# Side-chain substitutions in a minibinder against a Sphingomonadales monooxygenase

The binder covers a patch of helices, strands and connecting loops on an antibiotic biosynthesis monooxygenase from Sphingomonadales. On this surface, methionines and aromatic rings lie beside charged side chains. The 74-residue minibinder meets it with its first and third helices.

Target sequence: MLATFFEWRIRPGRETQFREGWDAMTRLLLKENSHGSALFTNEAGHFCAFARWPDRAARDAAFAALAGTEIAAGPYDAMRDAMEREVQRMDLDLVSDLWCPPAPDPVNGRTP

Starting binder sequence: NNKSAATLRIIIKTIMQIRFLLMFFGAEGLKGIPGVTPEDIEYLSSDANREKMIDKLDKELEKLEKELAEAEAQ

Co-folded model of the target and the binder:
């Protein structure tokens, strides 16, 4: 399993725009064999993503499938316009997987 | 100014592909694309140069999309 870590500095006031574009892009990637992603903030207030893939070939194929498509254009533009700069990027190979997602909320056991 | 709508669509799609790969992979995302040289990869490995290139591609897309709209309106 491959993970790609991204860290972005977001233009002040554009955080919601970036998150909405990131959400839409991530849903498109889930249809292209992604193992999902999560979006976090760090102490500097930067957005950090931890995206997972079966392997590098699967990740490369997913992005190639979306690159230049109309369906990805809106999500791309939303993220790009909100992005001040990329702070870092790195590829990570899985060594041990003890990831345990939180239990679903009984009232909202399905996504809201 | 004489490009057909079909030619404009191909150019626009190619630029969209390149800027997408640059944003998510950086210069390494362009390896293996015909016409991309090792010098191109080295130039785009600078964060500043990559950012300038994406900005340039965004502006070119805006221009070409206007040209496509005009070509399709005729």

All structures and outcomes here come from computational prediction and assessment of the interface, and none is measured. Each step makes one substitution in the working design, the best variant so far.

## Step 1: F24L

Replacing binder Phe24 with leucine makes the modelled interface deteriorate sharply. From the first helix, the phenylalanine lies against target Met25, Phe63 and Met79, while its backbone hydrogen-bonds to target Arg89. The leucine variant cannot be placed reliably on the target, so its contacts are unknown. Leucine is hydrophobic too, but probably lacks the reach and flat face needed here. Phe24 stays.

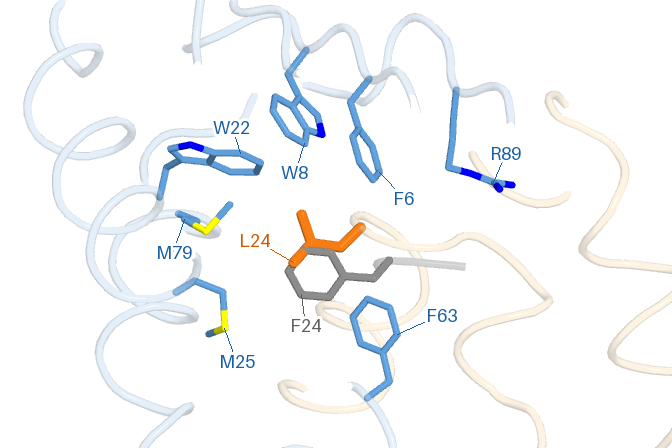
F24L is shown with the old side chain in gray, the new one in orange, and target residues including Met25, Phe63, Met79 and Arg89 in blue. Here and below, any dashes link polar atoms that lie close in one sampled model; the discussion ignores those that don't recur across predictions.

## Step 2: R19Y

With tyrosine in place of binder Arg19, the modelled interface deteriorates severely. This first-helix arginine rests on target Tyr76 and forms a salt bridge with target Asp77. No dependable binding arrangement emerges for the variant. A neutral ring cannot preserve the charge pair, which may explain the loss, and Arg19 is retained.

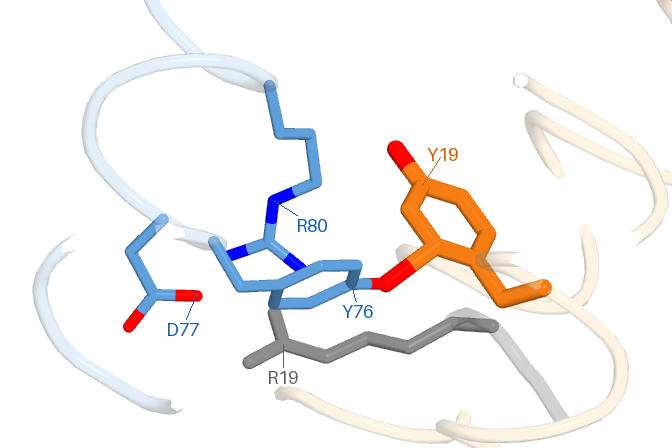
R19Y is shown beside target Tyr76, Asp77 and Arg80.

## Step 3: D47A

The modelled interface improves when binder Asp47, in the third helix, becomes alanine. The aspartate has no persistent target contact, whereas alanine sits against target Glu86. Removing a negative charge near that glutamate plausibly relieves repulsion.

Packing also shifts elsewhere. Binder Leu21 gains target Phe63 and binder Phe24 gains target Tyr76, while binder Met16 and Phe25 lose target Gly68 and Arg59, respectively. D47A enters the working design.

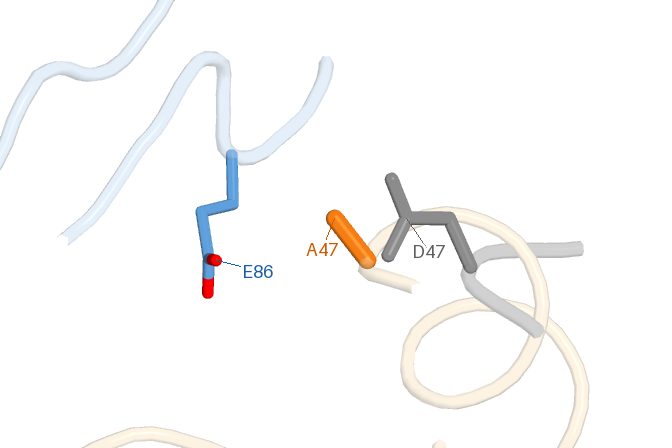
D47A is shown next to target Glu86.

## Step 4: F24Y

Tyrosine at binder position 24 causes a large deterioration of the modelled interface. Phe24 now touches target Met25, Phe63, Tyr76 and Met79, and adding a single hydroxyl leaves the binder without a trustworthy placement. Burying a polar group among these largely nonpolar neighbours is probably costly. Together with F24L, this suggests that both shape and hydrophobicity matter, and phenylalanine remains.

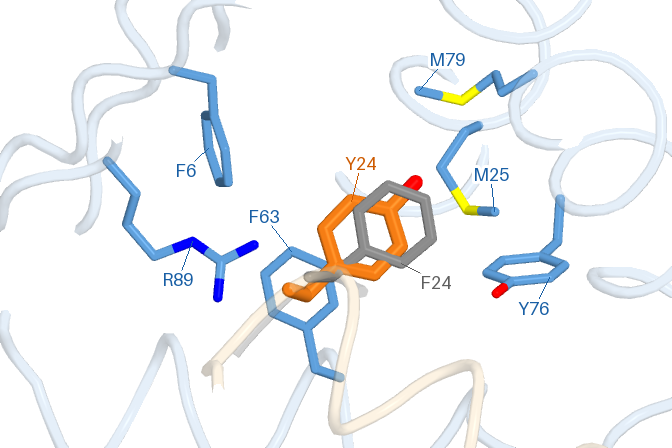
F24Y appears among target residues including Met25, Phe63, Tyr76 and Met79.

## Step 5: F25G

Changing binder Phe25 to glycine improves the modelled interface. The first-helix phenylalanine contacts target Asp60 and Phe63, with a backbone hydrogen bond to target Arg89. Glycine only grazes Phe63 and Arg89, so the contacts do not explain the gain. Less crowding or greater backbone freedom might contribute. F25G is carried forward alongside D47A.

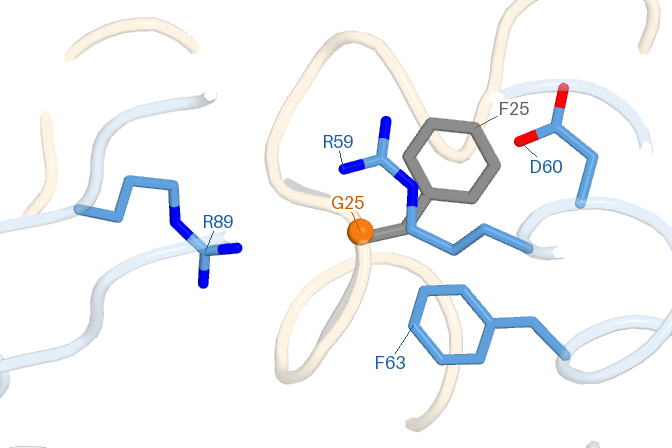
F25G is drawn with target Arg59, Asp60, Phe63 and Arg89.

## Step 6: K13L

Leucine in place of binder Lys13 leaves the modelled interface essentially unchanged. The lysine, in the first helix, just brushes target Gly68, and leucine settles more fully against it. A loop glycine offers little hydrophobic surface, which may be why this adds nothing. The working design keeps Lys13.

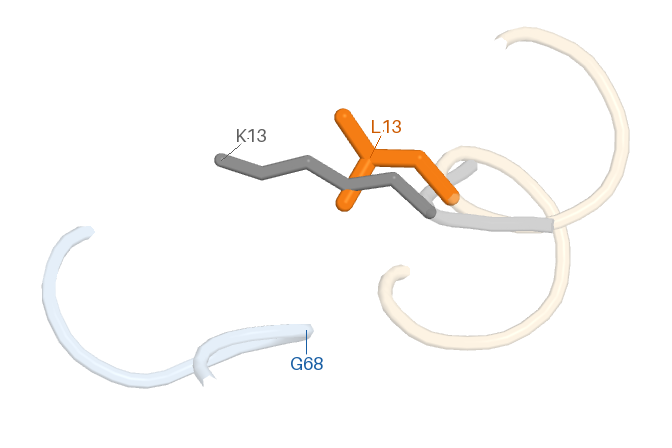
K13L is shown near target Gly68.

## Step 7: F20Y

The modelled interface deteriorates greatly when binder Phe20 becomes tyrosine. This first-helix ring nestles among target Met25, Phe63, Leu66, Ala67 and Tyr76. Tyrosine loses Met25 and picks up target Ala72, suggesting that the ring shifts to accommodate its hydroxyl.

Binder Leu21 also loses its packing, and binder Met23 loses its backbone hydrogen bond to target Arg89. New hydrogen bonds from binder Lys13 to the backbone of target Ala64 and Ala67 do not compensate, so Phe20 stays.

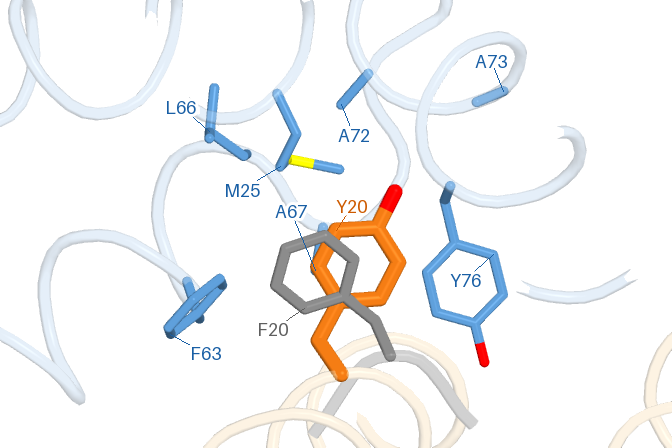
F20Y appears with target residues including Met25, Phe63, Ala72 and Tyr76.

## Step 8: Q17W

Substituting tryptophan for binder Gln17 makes the modelled interface deteriorate. Either side chain reaches target Ala67 from the first helix. Although binder Met16 gains target Gly68, binder Phe20, Leu21 and Met23 lose target Leu66, Ala67 and Met83, respectively. The bulky indole seems to disturb its neighbours' fit, and Gln17 is kept.

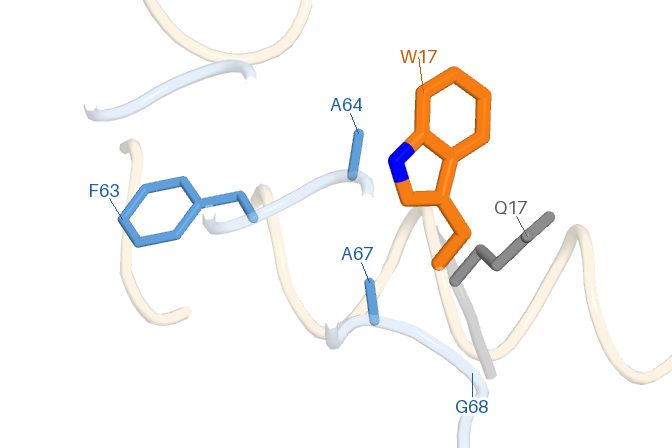
Q17W is shown beside target Phe63, Ala64, Ala67 and Gly68.

## Step 9: I54L

Exchanging binder Ile54 for leucine improves the modelled interface. Both residues lean on target Arg80 from the third helix, so the contacts alone give no explanation. Leucine branches farther from the backbone and generally suits helices better, which may help. I54L joins D47A and F25G in the working design.

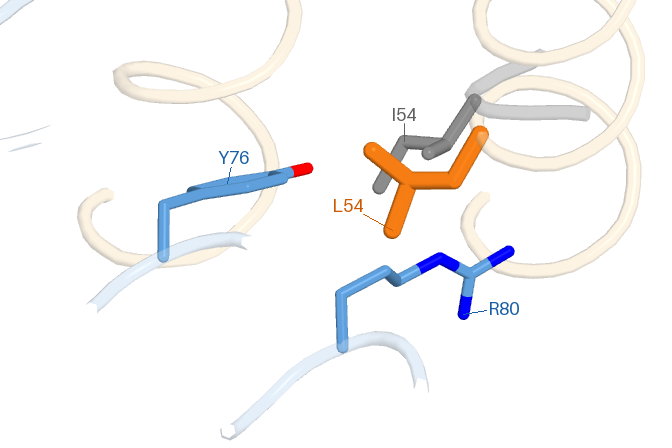
I54L is drawn with target Tyr76 and Arg80.

## Step 10: K3Y

The modelled interface holds steady when binder Lys3 becomes tyrosine. Neither residue makes lasting contact with the target from this loop near the binder's N-terminus, consistent with the lack of effect. The substitution is not adopted.

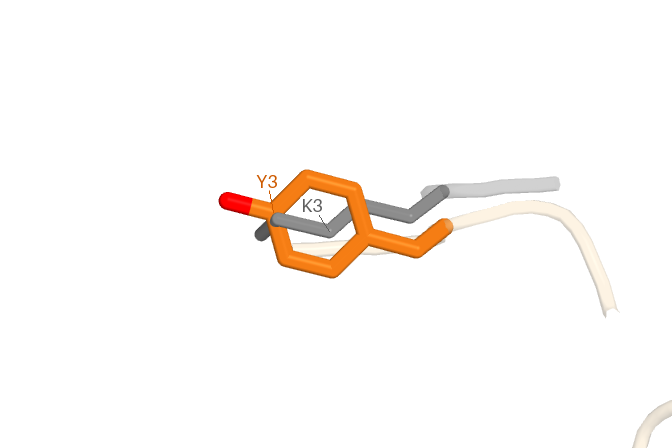
K3Y is shown with no target residue close enough to draw.

## Step 11: D55R

Turning binder Asp55 into arginine makes little difference to the modelled interface. The third-helix aspartate forms a salt bridge with target Arg80. Arginine instead brings a positive charge close to Arg80, but also hydrogen-bonds to the backbone of target Glu84. That bond, together with binder Glu51 and Asp58 still pairing with Arg80, may cushion the reversal. Asp55 remains.

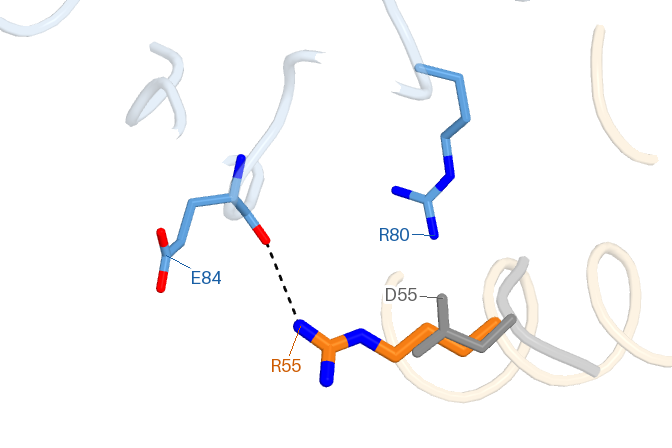
D55R appears beside target Arg80 and Glu84.

## Step 12: F20Y

Tyrosine replaces binder Phe20 again, now with Leu54 present, and the modelled interface deteriorates steeply. The ring once more trades target Met25 for Ala72, this time hydrogen-bonding to the Ala72 backbone. Contacts shift at binder Met16 and Gln17, and binder Arg19 loses its salt bridge to target Asp77. Even with a hydrogen-bond partner, tyrosine apparently cannot make up for the disrupted fit. Phe20 is retained.

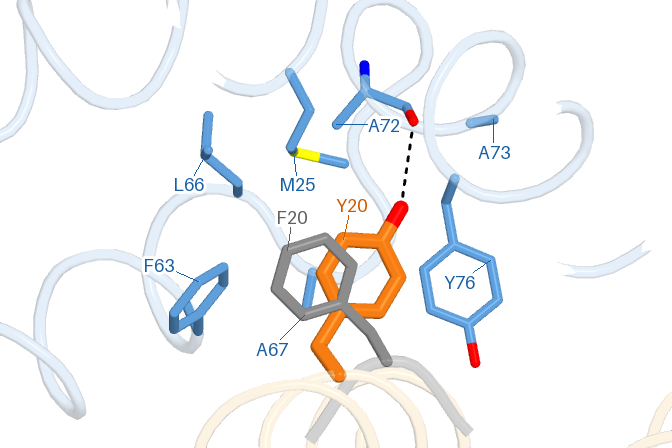
F20Y is drawn among target residues including Met25, Leu66, Ala72 and Tyr76.

## Step 13: P34S

With serine replacing binder Pro34, the modelled interface is about the same. Serine generally allows more backbone flexibility, but neither residue engages the target consistently from this loop. The working design keeps proline.

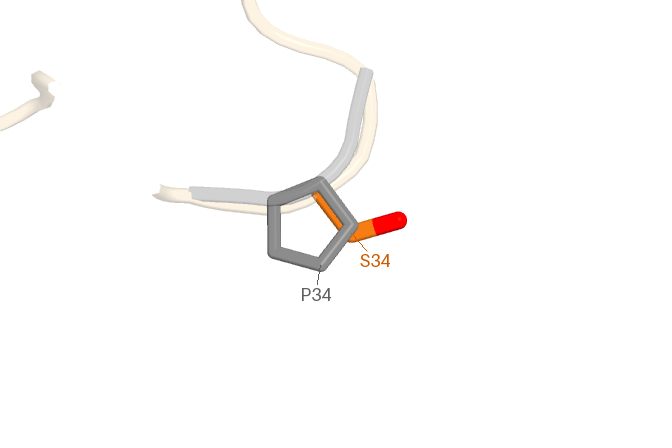
P34S is shown without target residues, as none is near enough to draw.

## Step 14: K13H

Histidine at binder position 13 brings no appreciable change in the modelled interface. Lys13 by now rests against target Gly68, and histidine keeps that contact while adding a hydrogen bond to the glycine's backbone. Such a bond may simply replace one to water. Lys13 stays.

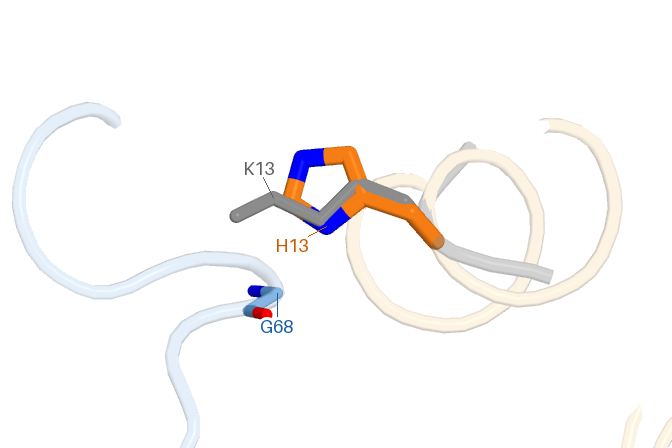
K13H appears next to target Gly68.

## Step 15: L54Q

The modelled interface stays roughly level when binder Leu54 becomes glutamine. Glutamine preserves the packing against target Arg80 and adds a hydrogen bond to target Tyr76. The cost of stripping water from its amide may cancel that benefit. Like leucine, it lacks isoleucine's branch next to the backbone, which could explain why the two fare alike. Leu54 is kept.

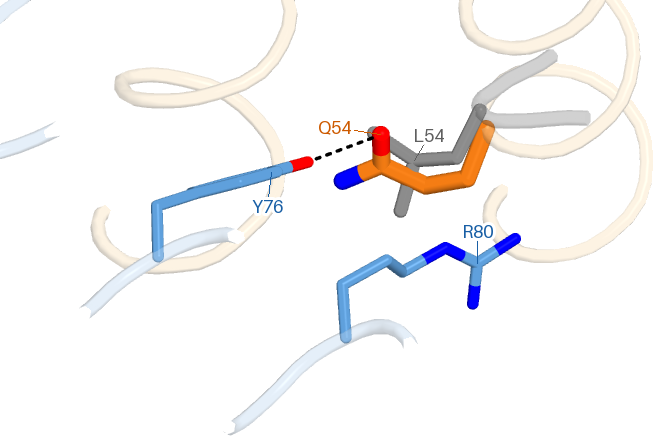
L54Q is shown with target Tyr76 and Arg80.

## Step 16: F20V

Shrinking binder Phe20 to valine makes the modelled interface deteriorate drastically. Valine still touches target Phe63 and Ala67 but no longer reaches Met25, Leu66 or Tyr76, probably leaving the site underfilled. Binder Leu21, Met23 and Phe24 lose contacts too, and gains elsewhere, including a hydrogen bond from binder Asp58 to target Tyr76, do not offset this. Phe20 remains.

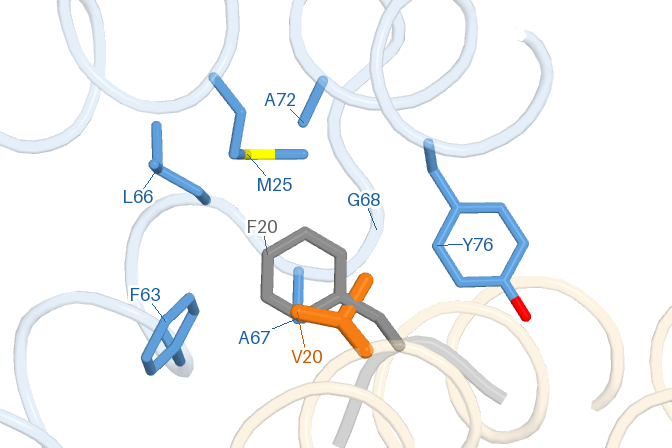
F20V appears among target residues including Met25, Phe63, Leu66, Ala67 and Tyr76.

## The final design

The best design overall carries D47A/F25G/I54L. Its interface is confidently predicted and greatly improved over the starting model.

Final binder sequence: NNKSAATLRIIIKTIMQIRFLLMFGGAEGLKGIPGVTPEDIEYLSSAANREKMLDKLDKELEKLEKELAEAEAQ

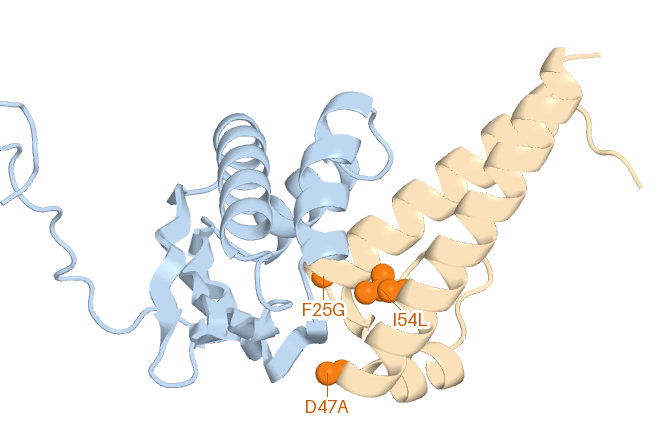
The whole final complex is shown with the target in pale blue, the binder in pale orange, and side chains that differ from the start as orange spheres.

## What this target wants from a binder

The predictions favor phenylalanine at binder positions 20 and 24, against target Met25, Phe63 and Tyr76. Binder Leu21 and Met23 extend this hydrophobic core, although neither is varied here, and the backbones of Met23 and Phe24 hydrogen-bond to target Arg89. Beside the core, the models favor arginine at binder position 19, paired with target Asp77.

On the third helix, binder Glu51, Asp55 and Asp58 pair with target Arg80, though Asp55 alone appears dispensable, and binder Arg50 pairs with target Glu86. The predictions prefer leucine or glutamine at binder position 54, alanine over aspartate at 47 and, in the first helix, glycine over phenylalanine at 25. They are indifferent to the substitutions tried at 3, 13 and 34.

For predicted binding, the choices to avoid are tyrosine or a smaller aliphatic side chain at binder positions 20 and 24, tyrosine at 19, and tryptophan at 17. In these models, preserving the fit of the two phenylalanines matters more than adding hydrogen bonds around them.